# Fitting antibody loops to an acidic surface on a CDI immunity protein

A surface that mixes carboxylates with exposed aromatic rings poses a chemical problem: a binder must cover the rings without stripping water from charges it cannot pair. The target here, a CDI immunity protein domain-containing protein from Paracoccus alcaliphilus, presents such a site to an antibody Fv.

Target sequence: MNHQRISLPDHLHPVETYFNWISSDDLLRALENFSSGRGFNIEDNTCSFPSDIAEDEGISEDTVDYIEFWSYSGNEEVRVGFDSFEDIIMQISHIEIEKTPENAKLIGDLVKKITSHLKRNA

Starting Fv: VH: EVKLVESGGGLVQPGGSLRLSCATSGFTISRSVMAWVRQPPGKALEWLAFIINLGDTETTDYSASVKGRFTISRDNSQSILYLQMNTLRAEDSATYYCARSQFGSLSLGYWGQGTLVTVSA VL: QVLMTQTPLSLPVSLGDQASISCRSSQSLLYYYSKNNLEWYLQKPGQSPKLLIYKASNRDSGVPDRFSGSGSGTDFTLKISRVEAEDLGVYYCFQVLQIPFTFGGGTKLEIK

Co-folded model of the target and the binder:
Amino acid sequence: MNHQRISLPDHLHPVETYFNWISSDDLLRALENFSSGRGFNIEDNTCSFPSDIAEDEGISEDTVDYIEFWSYSGNEEVRVGFDSFEDIIMQISHIEIEKTPENAKLIGDLVKKITSHLKRNA
Amino acid sequence: EVKLVESGGGLVQPGGSLRLSCATSGFTISRSVMAWVRQPPGKALEWLAFIINLGDTETTDYSASVKGRFTISRDNSQSILYLQMNTLRAEDSATYYCARSQFGSLSLGYWGQGTLVTVSA
Amino acid sequence: QVLMTQTPLSLPVSLGDQASISCRSSQSLLYYYSKNNLEWYLQKPGQSPKLLIYKASNRDSGVPDRFSGSGSGTDFTLKISRVEAEDLGVYYCFQVLQIPFTFGGGTKLEIK
Repeated sequence: MNHQRISLPDHLHPVETYFNWISSDDLLRALENFSSGRGFNIEDNTCSFPSDIAEDEGISEDTVDYIEFWSYSGNEEVRVGFDSFEDIIMQISHIEIEKTPENAKLIGDLVKKITSHLKRNA
Repeated sequence: EVKLVESGGGLVQPGGSLRLSCATSGFTISRSVMAWVRQPPGKALEWLAFIINLGDTETTDYSASVKGRFTISRDNSQSILYLQMNTLRAEDSATYYCARSQFGSLSLGYWGQGTLVTVSA
Repeated sequence: QVLMTQTPLSLPVSLGDQASISCRSSQSLLYYYSKNNLEWYLQKPGQSPKLLIYKASNRDSGVPDRFSGSGSGTDFTLKISRVEAEDLGVYYCFQVLQIPFTFGGGTKLEIK
């Protein structure tokens, strides 16, 4: 189900697909993982954090300065810098809080943790 | 360091079977896209099969030339990729490569050295 | 199945020449707004293939900038601006859009 959370430029298509099709329950799980510096995969779509990339490539996490979205359909990938990812997360959190106001404090707290984590690795 | 090492090639009769192994290290095989590619002597590369996790589902697919005869599988605890080859034919004679896709991609960025399979009467 | 046709089959060159290799697919390799799902591999004599170019035009890490890929849809080209001895071998294009994934027939780059 398309939850219609955001509209992004064409080159960010895998990011738009990820956040528009992830369920509200799975989005909370994703935000929890992001706050711990880990990605979260939904079916054909992956979101990978520096720790995931480093483990899979056998390299040091501190050499990875991006978050990667990949869609198996069409083999689409895009690397998103931390600043852009934070901006996207802020937009997503705003919309999700409007949809699920009972989760506003939880979402807000998770977004702060995500932002702090990304700045420490920058 | 990502490493892929194929083994199990050899001489086999038509109609026979053979299981190839690819020992892997330096990455988590269960979270990787793994493939088999072959090359008959003096001929082009041919993609044969891959194995990938899509969500909770392990998915495999095959080229038409081997579908129904070959099976790709992996032992995640031992970090070994397999190719079970049944009903072998002379045209299956080739060097068989194990390959791993680059992260977040289907591009075959990592290759083993290959193992030779010869199907001959 | 997507048919991948490479030309020429053999490309004799002198060291220092430019080289140009063509790959044509039977179907478009462009997906949505994203890049084309076309790759180039080099197999040097006695070695395993190595990825050179992905998404038609992006060089893999460590690939010299004398290699450049171009094209879109169904027509793709790999160019080598100044051929060196280490560039000799067989070049393959490869599509990763539709299963079964398919290689071209190869182009052998060799000395005149």

Residues are numbered sequentially along each chain, not by an antibody convention. All structures and outcomes described here come from computation rather than measurement. Each round modifies the incumbent, the best design so far.

## The heavy-chain loops over the acidic helix and aromatic patch

Round 1 tests heavy F103H/G104L. Heavy Phe103 lies against target Ser48, Ile53, Asp56 and Glu57, with a backbone hydrogen bond to Glu57, while the heavy Gly104 backbone bonds to target Trp70. Predicted binding is essentially unchanged, and the starting design stays. His103 adds hydrogen bonds to target Ser48, Asp56 and Glu68, and Leu104 rests on target Thr46 and Trp70. The cost of desolvating these polar groups may offset the added contacts.

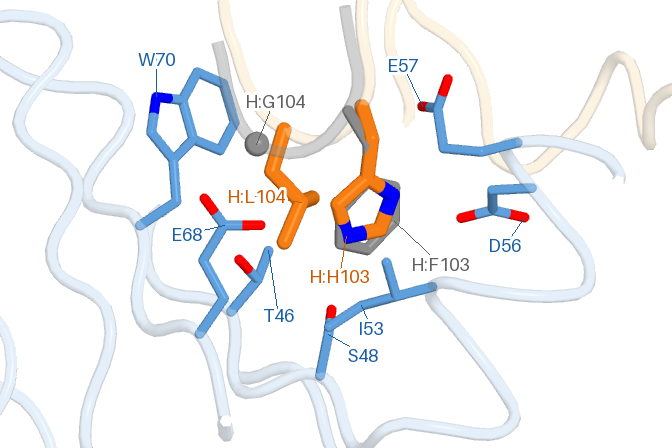
Heavy F103H/G104L near target Ser48, Asp56, Glu68 and Trp70, with old side chains in gray, new ones in orange and target residues in blue. The close-ups each come from a single predicted structure, whose polar contacts are dashed; the text goes by what most predictions agree on, which may be fewer bonds.

Round 2, heavy Y110F, removes the hydroxyl of a tyrosine that hydrogen-bonds to target Glu57. The calculation has no clear preference, so the incumbent remains. Phe110 makes no persistent target contact, which suggests that the bond contributes little.

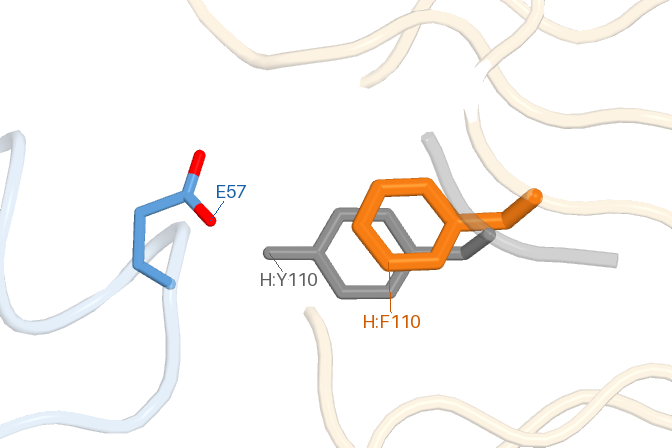
Heavy Y110F beside target Glu57.

Round 3 introduces heavy L54F/S105L. Leu54 sits against target Tyr72, whereas Ser105 only grazes target Trp70 and Asn75. The pair is strongly disfavored by the calculation and is dropped. No reliable binding pose emerges. Either larger side chain might crowd the aromatic patch, but their effects cannot be separated.

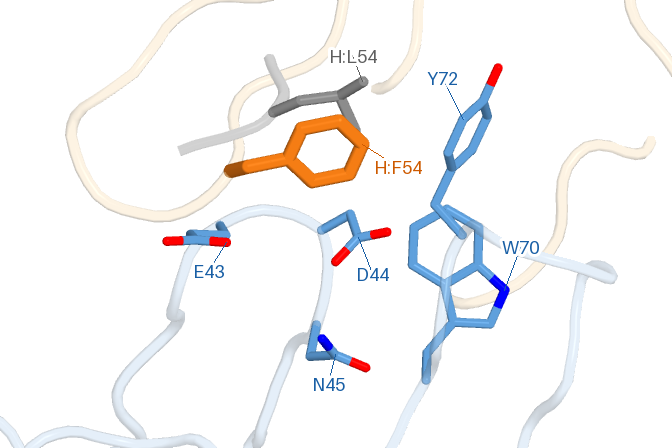
Heavy L54F near target Glu43, Asp44, Trp70 and Tyr72.

Round 4 changes the same neighbor of target Tyr72 alone, with heavy L54E. This is predicted to weaken binding greatly, and Leu54 is retained. The complex cannot be modelled with confidence, plausibly because a nonpolar contact gives way to a carboxylate near target Glu43 and Asp44.

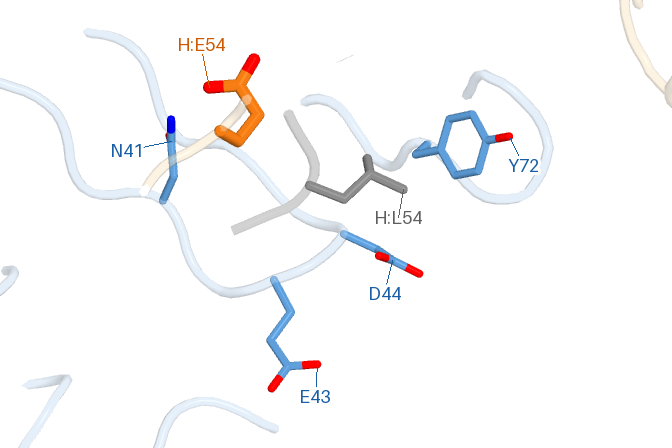
Heavy L54E, laid onto the earlier design's pose, near target Asn41, Glu43, Asp44 and Tyr72.

## CDR-H3 and the polar contacts around it

Round 5 combines heavy F103I with light N37V. Phe103 covers the target's acidic helix, and light Asn37 hydrogen-bonds to target Asn75 and the Gly74 backbone. A large loss of affinity is expected, so the variant is set aside. Its placement is uncertain. Valine cannot reproduce the amide's hydrogen bonds, a likely liability that this pairing does not isolate.

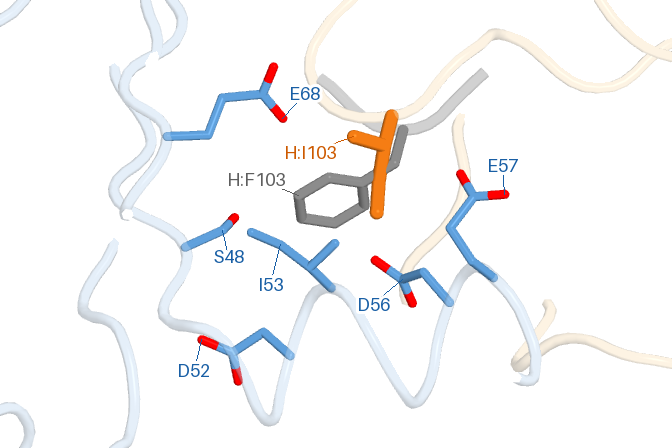
Heavy F103I among target Ser48, Ile53, Asp56 and Glu57.

Round 6 pairs heavy R31Y with light S34K. Heavy Arg31 forms salt bridges with target Glu55 and Asp56, and light Ser34 touches target Glu76. Together the substitutions are expected to hurt severely, and neither is kept. No dependable pose results. Losing the salt bridges may matter, as may fitting a long lysine into a serine's space.

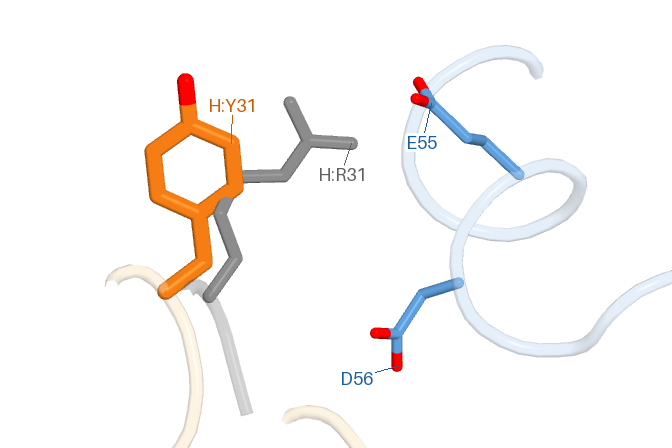
Heavy R31Y beside target Glu55 and Asp56.

Round 7 tests heavy Q102R/F103I. Gln102 lightly touches target Glu57, next to where Phe103 meets the helix. The pair is predicted to strengthen binding and becomes the incumbent. Ile103 keeps the contacts with target Ile53, Asp56 and Glu57 but leaves Ser48, while Arg102 only brushes Glu57. Longer-range attraction to the acidic surface could contribute, although neither substitution can be credited alone. Since isoleucine is acceptable here, light N37V becomes the stronger suspect in round 5.

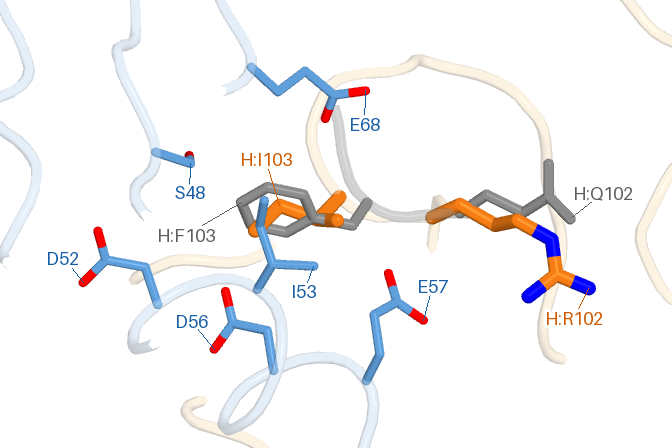
Heavy Q102R/F103I near target Ser48, Ile53, Asp56 and Glu57.

Round 8 makes heavy T28I, at a threonine that skims target Glu55 and Asp56. Expected affinity hardly moves, and the incumbent stands. Isoleucine touches the same residues just as lightly, consistent with a peripheral position.

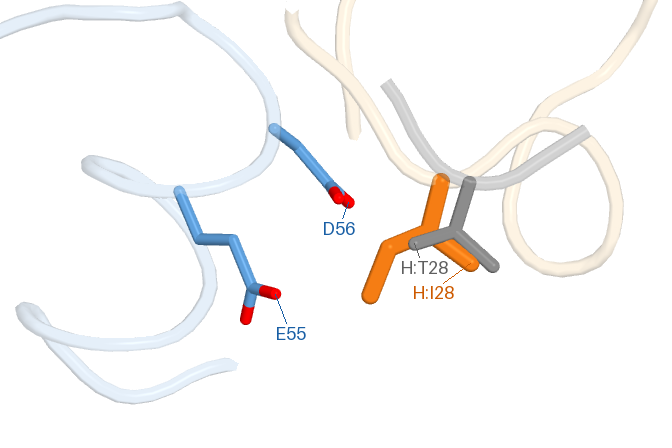
Heavy T28I beside target Glu55 and Asp56.

Round 9 combines heavy R31Y with light K55S. In this incumbent, heavy Arg31 only grazes target Asp52 and Asp56. Light Lys55 lies against target Asn75, bonds to its backbone and forms a salt bridge with target Glu77. The combination is expected to reduce affinity and is discarded. Tyr31 has no stable partner, Ser55 scarcely reaches Glu77, and heavy Ile103 shifts from target Glu57 toward Asp52. Light Lys35 picks up a bond to the target Asn75 backbone, but removing two positive charges near an acidic surface probably costs more.

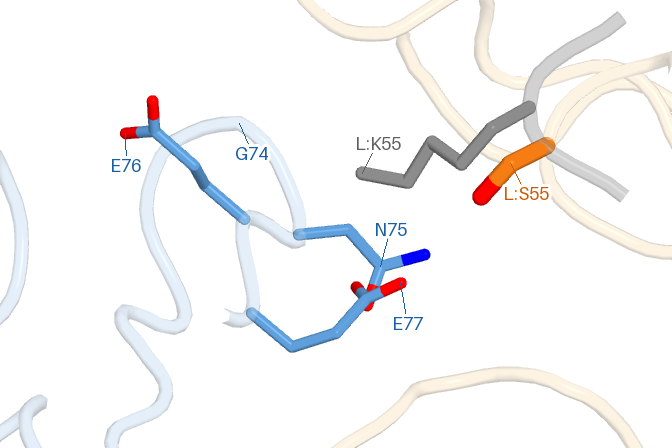
Light K55S near target Gly74, Asn75, Glu76 and Glu77.

Round 10, heavy D56N, neutralizes an antibody aspartate that has no regular contact with the target. The predicted effect is neutral, so it is not adopted. The asparagine also finds no partner, suggesting that this charge is too remote to matter much.

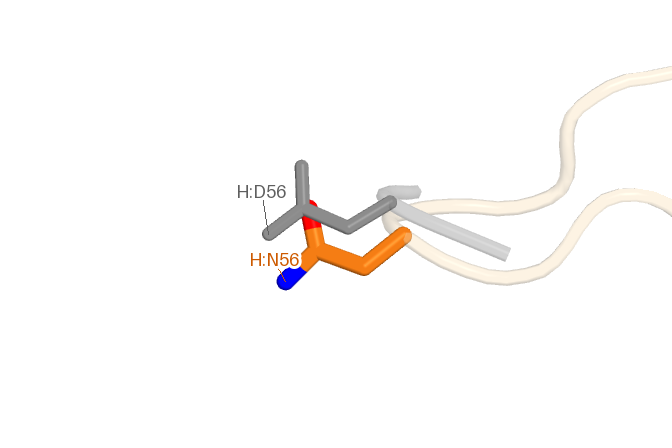
Heavy D56N, with no target residue close enough to be drawn.

## CDR-H3 and its neighbors around the target's sheet

Round 11 introduces heavy G104M/L106V. The Gly104 backbone bonds to target Trp70, while Leu106 nestles against target Trp70, Tyr72 and Asn75 and bonds to Asn75 through its backbone. The calculation heavily disfavors the pair, leaving the incumbent in place. No trustworthy pose is obtained. Leucine was tolerated at 104 in round 1, so bulk there seems an incomplete explanation, and the shorter, β-branched valine may fit poorly at 106.

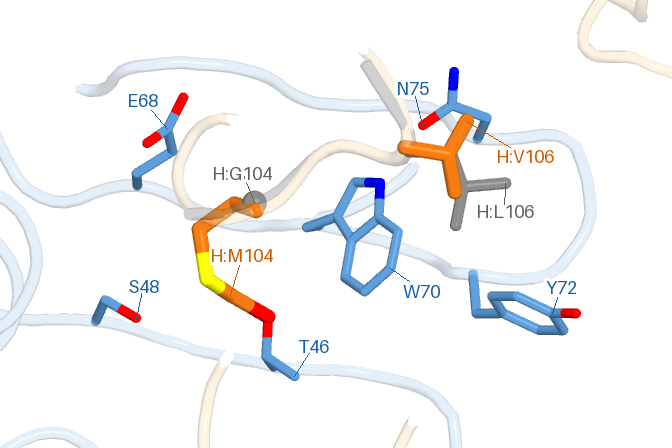
Heavy G104M/L106V near target Thr46, Trp70, Tyr72 and Asn75.

Round 12 tests heavy G109F, at a glycine with no lasting target contact. The substitution is expected to enhance affinity and is carried forward. Phe109 does not engage the target either. Heavy Ile103, however, gains contact with target Asp52 and moves its backbone bond from Glu57 to Asp56, while heavy Tyr110 releases Glu57. A similar shift occurs in round 9, so these contacts do not explain the gain. An indirect effect on loop shape is possible.

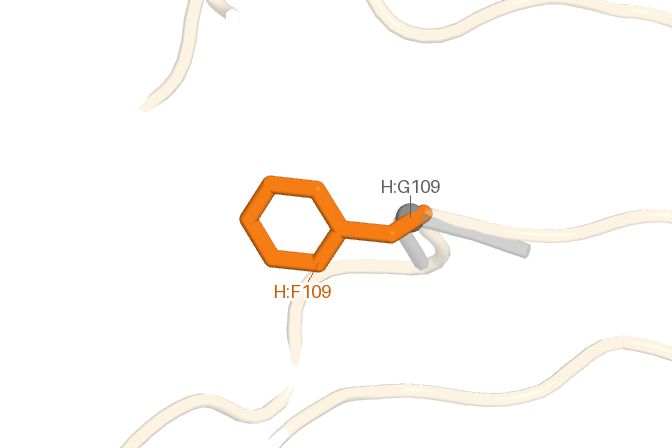
Heavy G109F, with no target residue near enough to appear.

Round 13 joins heavy V33I to light Y32K. Heavy Val33 lacks a consistent target contact, and light Tyr32 leans on target His13. Binding is predicted to stay about the same, and the incumbent is kept. Ile33 reaches target Trp70, whereas Lys32 largely loses His13. A gain and a loss may cancel, or both may be minor.

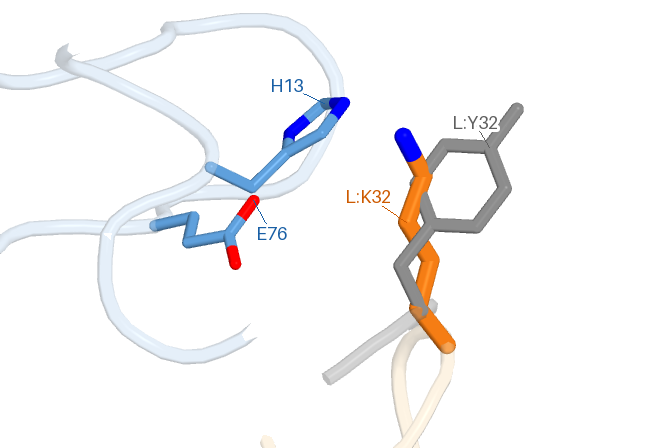
Light Y32K near target His13 and Glu76.

Round 14 makes heavy F50Y/L106F. Both original residues touch target Tyr72, and Leu106 also meets Trp70 and Asn75. Much weaker binding is predicted, and the pair is rejected. Tyr50 retains only a glancing contact with Tyr72, and Phe106 keeps its neighbors but loses the backbone bond to Asn75. Hydrogen bonds from heavy Gly55 to target Glu43 and from light Asn37 to target Gly74 also disappear, as though the added bulk pushes the surfaces apart.

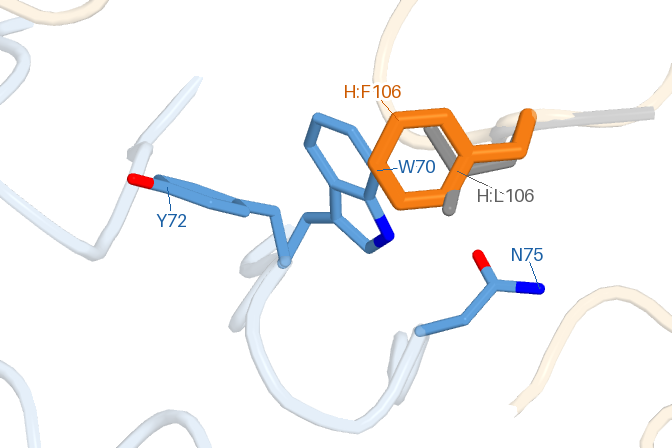
Heavy L106F among target Trp70, Tyr72 and Asn75.

Round 15 tests heavy T28I/G104N. In the incumbent, Thr28 is in marginal contact with target Glu55, as Gly104 is with target Glu68, Trp70 and Glu77. The pair is favored by the calculation and is adopted. Asn104 hydrogen-bonds to target Thr46, Ser48 and Glu68, rests against Glu68 and Trp70, and makes a backbone bond to Trp70. Ile28 settles onto Glu55, although heavy Arg31 loses a salt bridge with target Asp52. An amide that both donates and accepts hydrogen bonds suits this polar part of the sheet. Given the neutral round 8, Asn104 is the likelier contributor, though it is not tested alone.

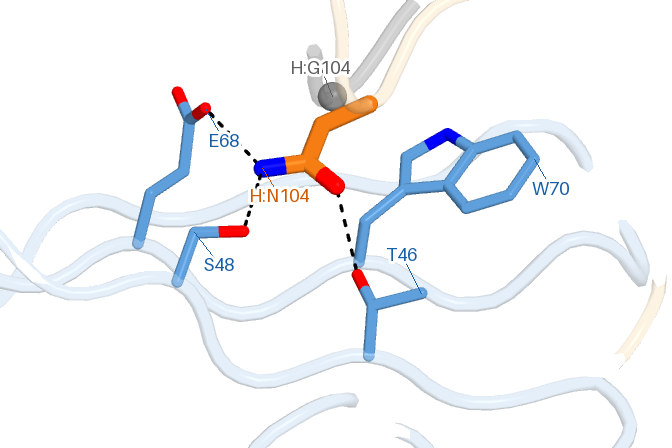
Heavy G104N near target Thr46, Ser48, Glu68 and Trp70.

Round 16, heavy L106I, moves the branch point of the side chain lying against target Trp70, Tyr72 and Asn75. It is expected to hurt binding, so leucine stays. Ile106 still touches Trp70 and Asn75 but loses Tyr72 and the backbone bond to Asn75. Because the two residues are isomers, shape appears to matter here beyond hydrophobicity, in keeping with the valine and phenylalanine variants.

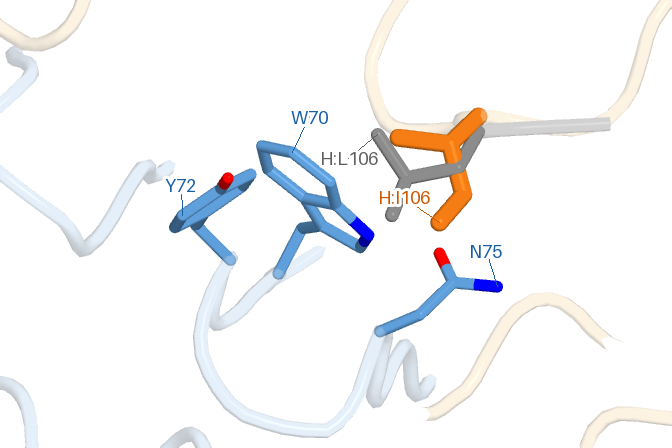
Heavy L106I among target Trp70, Tyr72 and Asn75.

## The interface as a whole

The best design overall comes from round 15 and carries heavy T28I/Q102R/F103I/G104N/G109F with an unchanged light chain. The calculation strongly favors it over the start, and its interface is modelled with confidence.

Final Fv: VH: EVKLVESGGGLVQPGGSLRLSCATSGFIISRSVMAWVRQPPGKALEWLAFIINLGDTETTDYSASVKGRFTISRDNSQSILYLQMNTLRAEDSATYYCARSRINSLSLFYWGQGTLVTVSA VL: QVLMTQTPLSLPVSLGDQASISCRSSQSLLYYYSKNNLEWYLQKPGQSPKLLIYKASNRDSGVPDRFSGSGSGTDFTLKISRVEAEDLGVYYCFQVLQIPFTFGGGTKLEIK

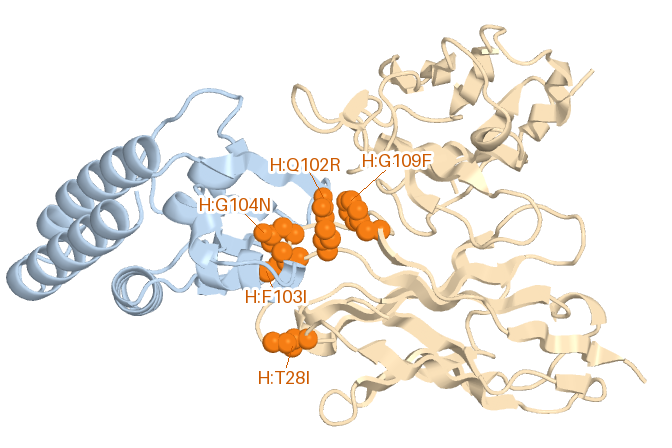
The final complex, with the target in pale blue, the binder in pale orange and side chains that differ from the start as orange spheres.

The predictions favor a closely fitted nonpolar cover for target Trp70 and Tyr72, supplied by heavy Phe50, Ile52, Leu54 and Leu106. Beside it, they favor a small amide at heavy 104 to pair with target Thr46, Ser48 and Glu68. Heavy 103 accepts several side chains against the acidic helix, and phenylalanine at heavy 109 appears to help indirectly.

Around this center, the favored design meets target Glu55, Asp56 and Glu77 with heavy Arg31, heavy Arg100 and light Lys55, and holds target Gly74 and Asn75 through the amide of light Asn37. Added positive charge is not uniformly rewarded: neither variant with a new light-chain lysine is favored, and heavy Arg102 ends up near the like charge of target Arg79. The predictions argue against a carboxylate at heavy 54 and β-branching at heavy 106. With less certainty, because the substitutions come in pairs, they also argue against crowding target Tyr72 with larger rings and against removing the polar side chains at light 37 and 55.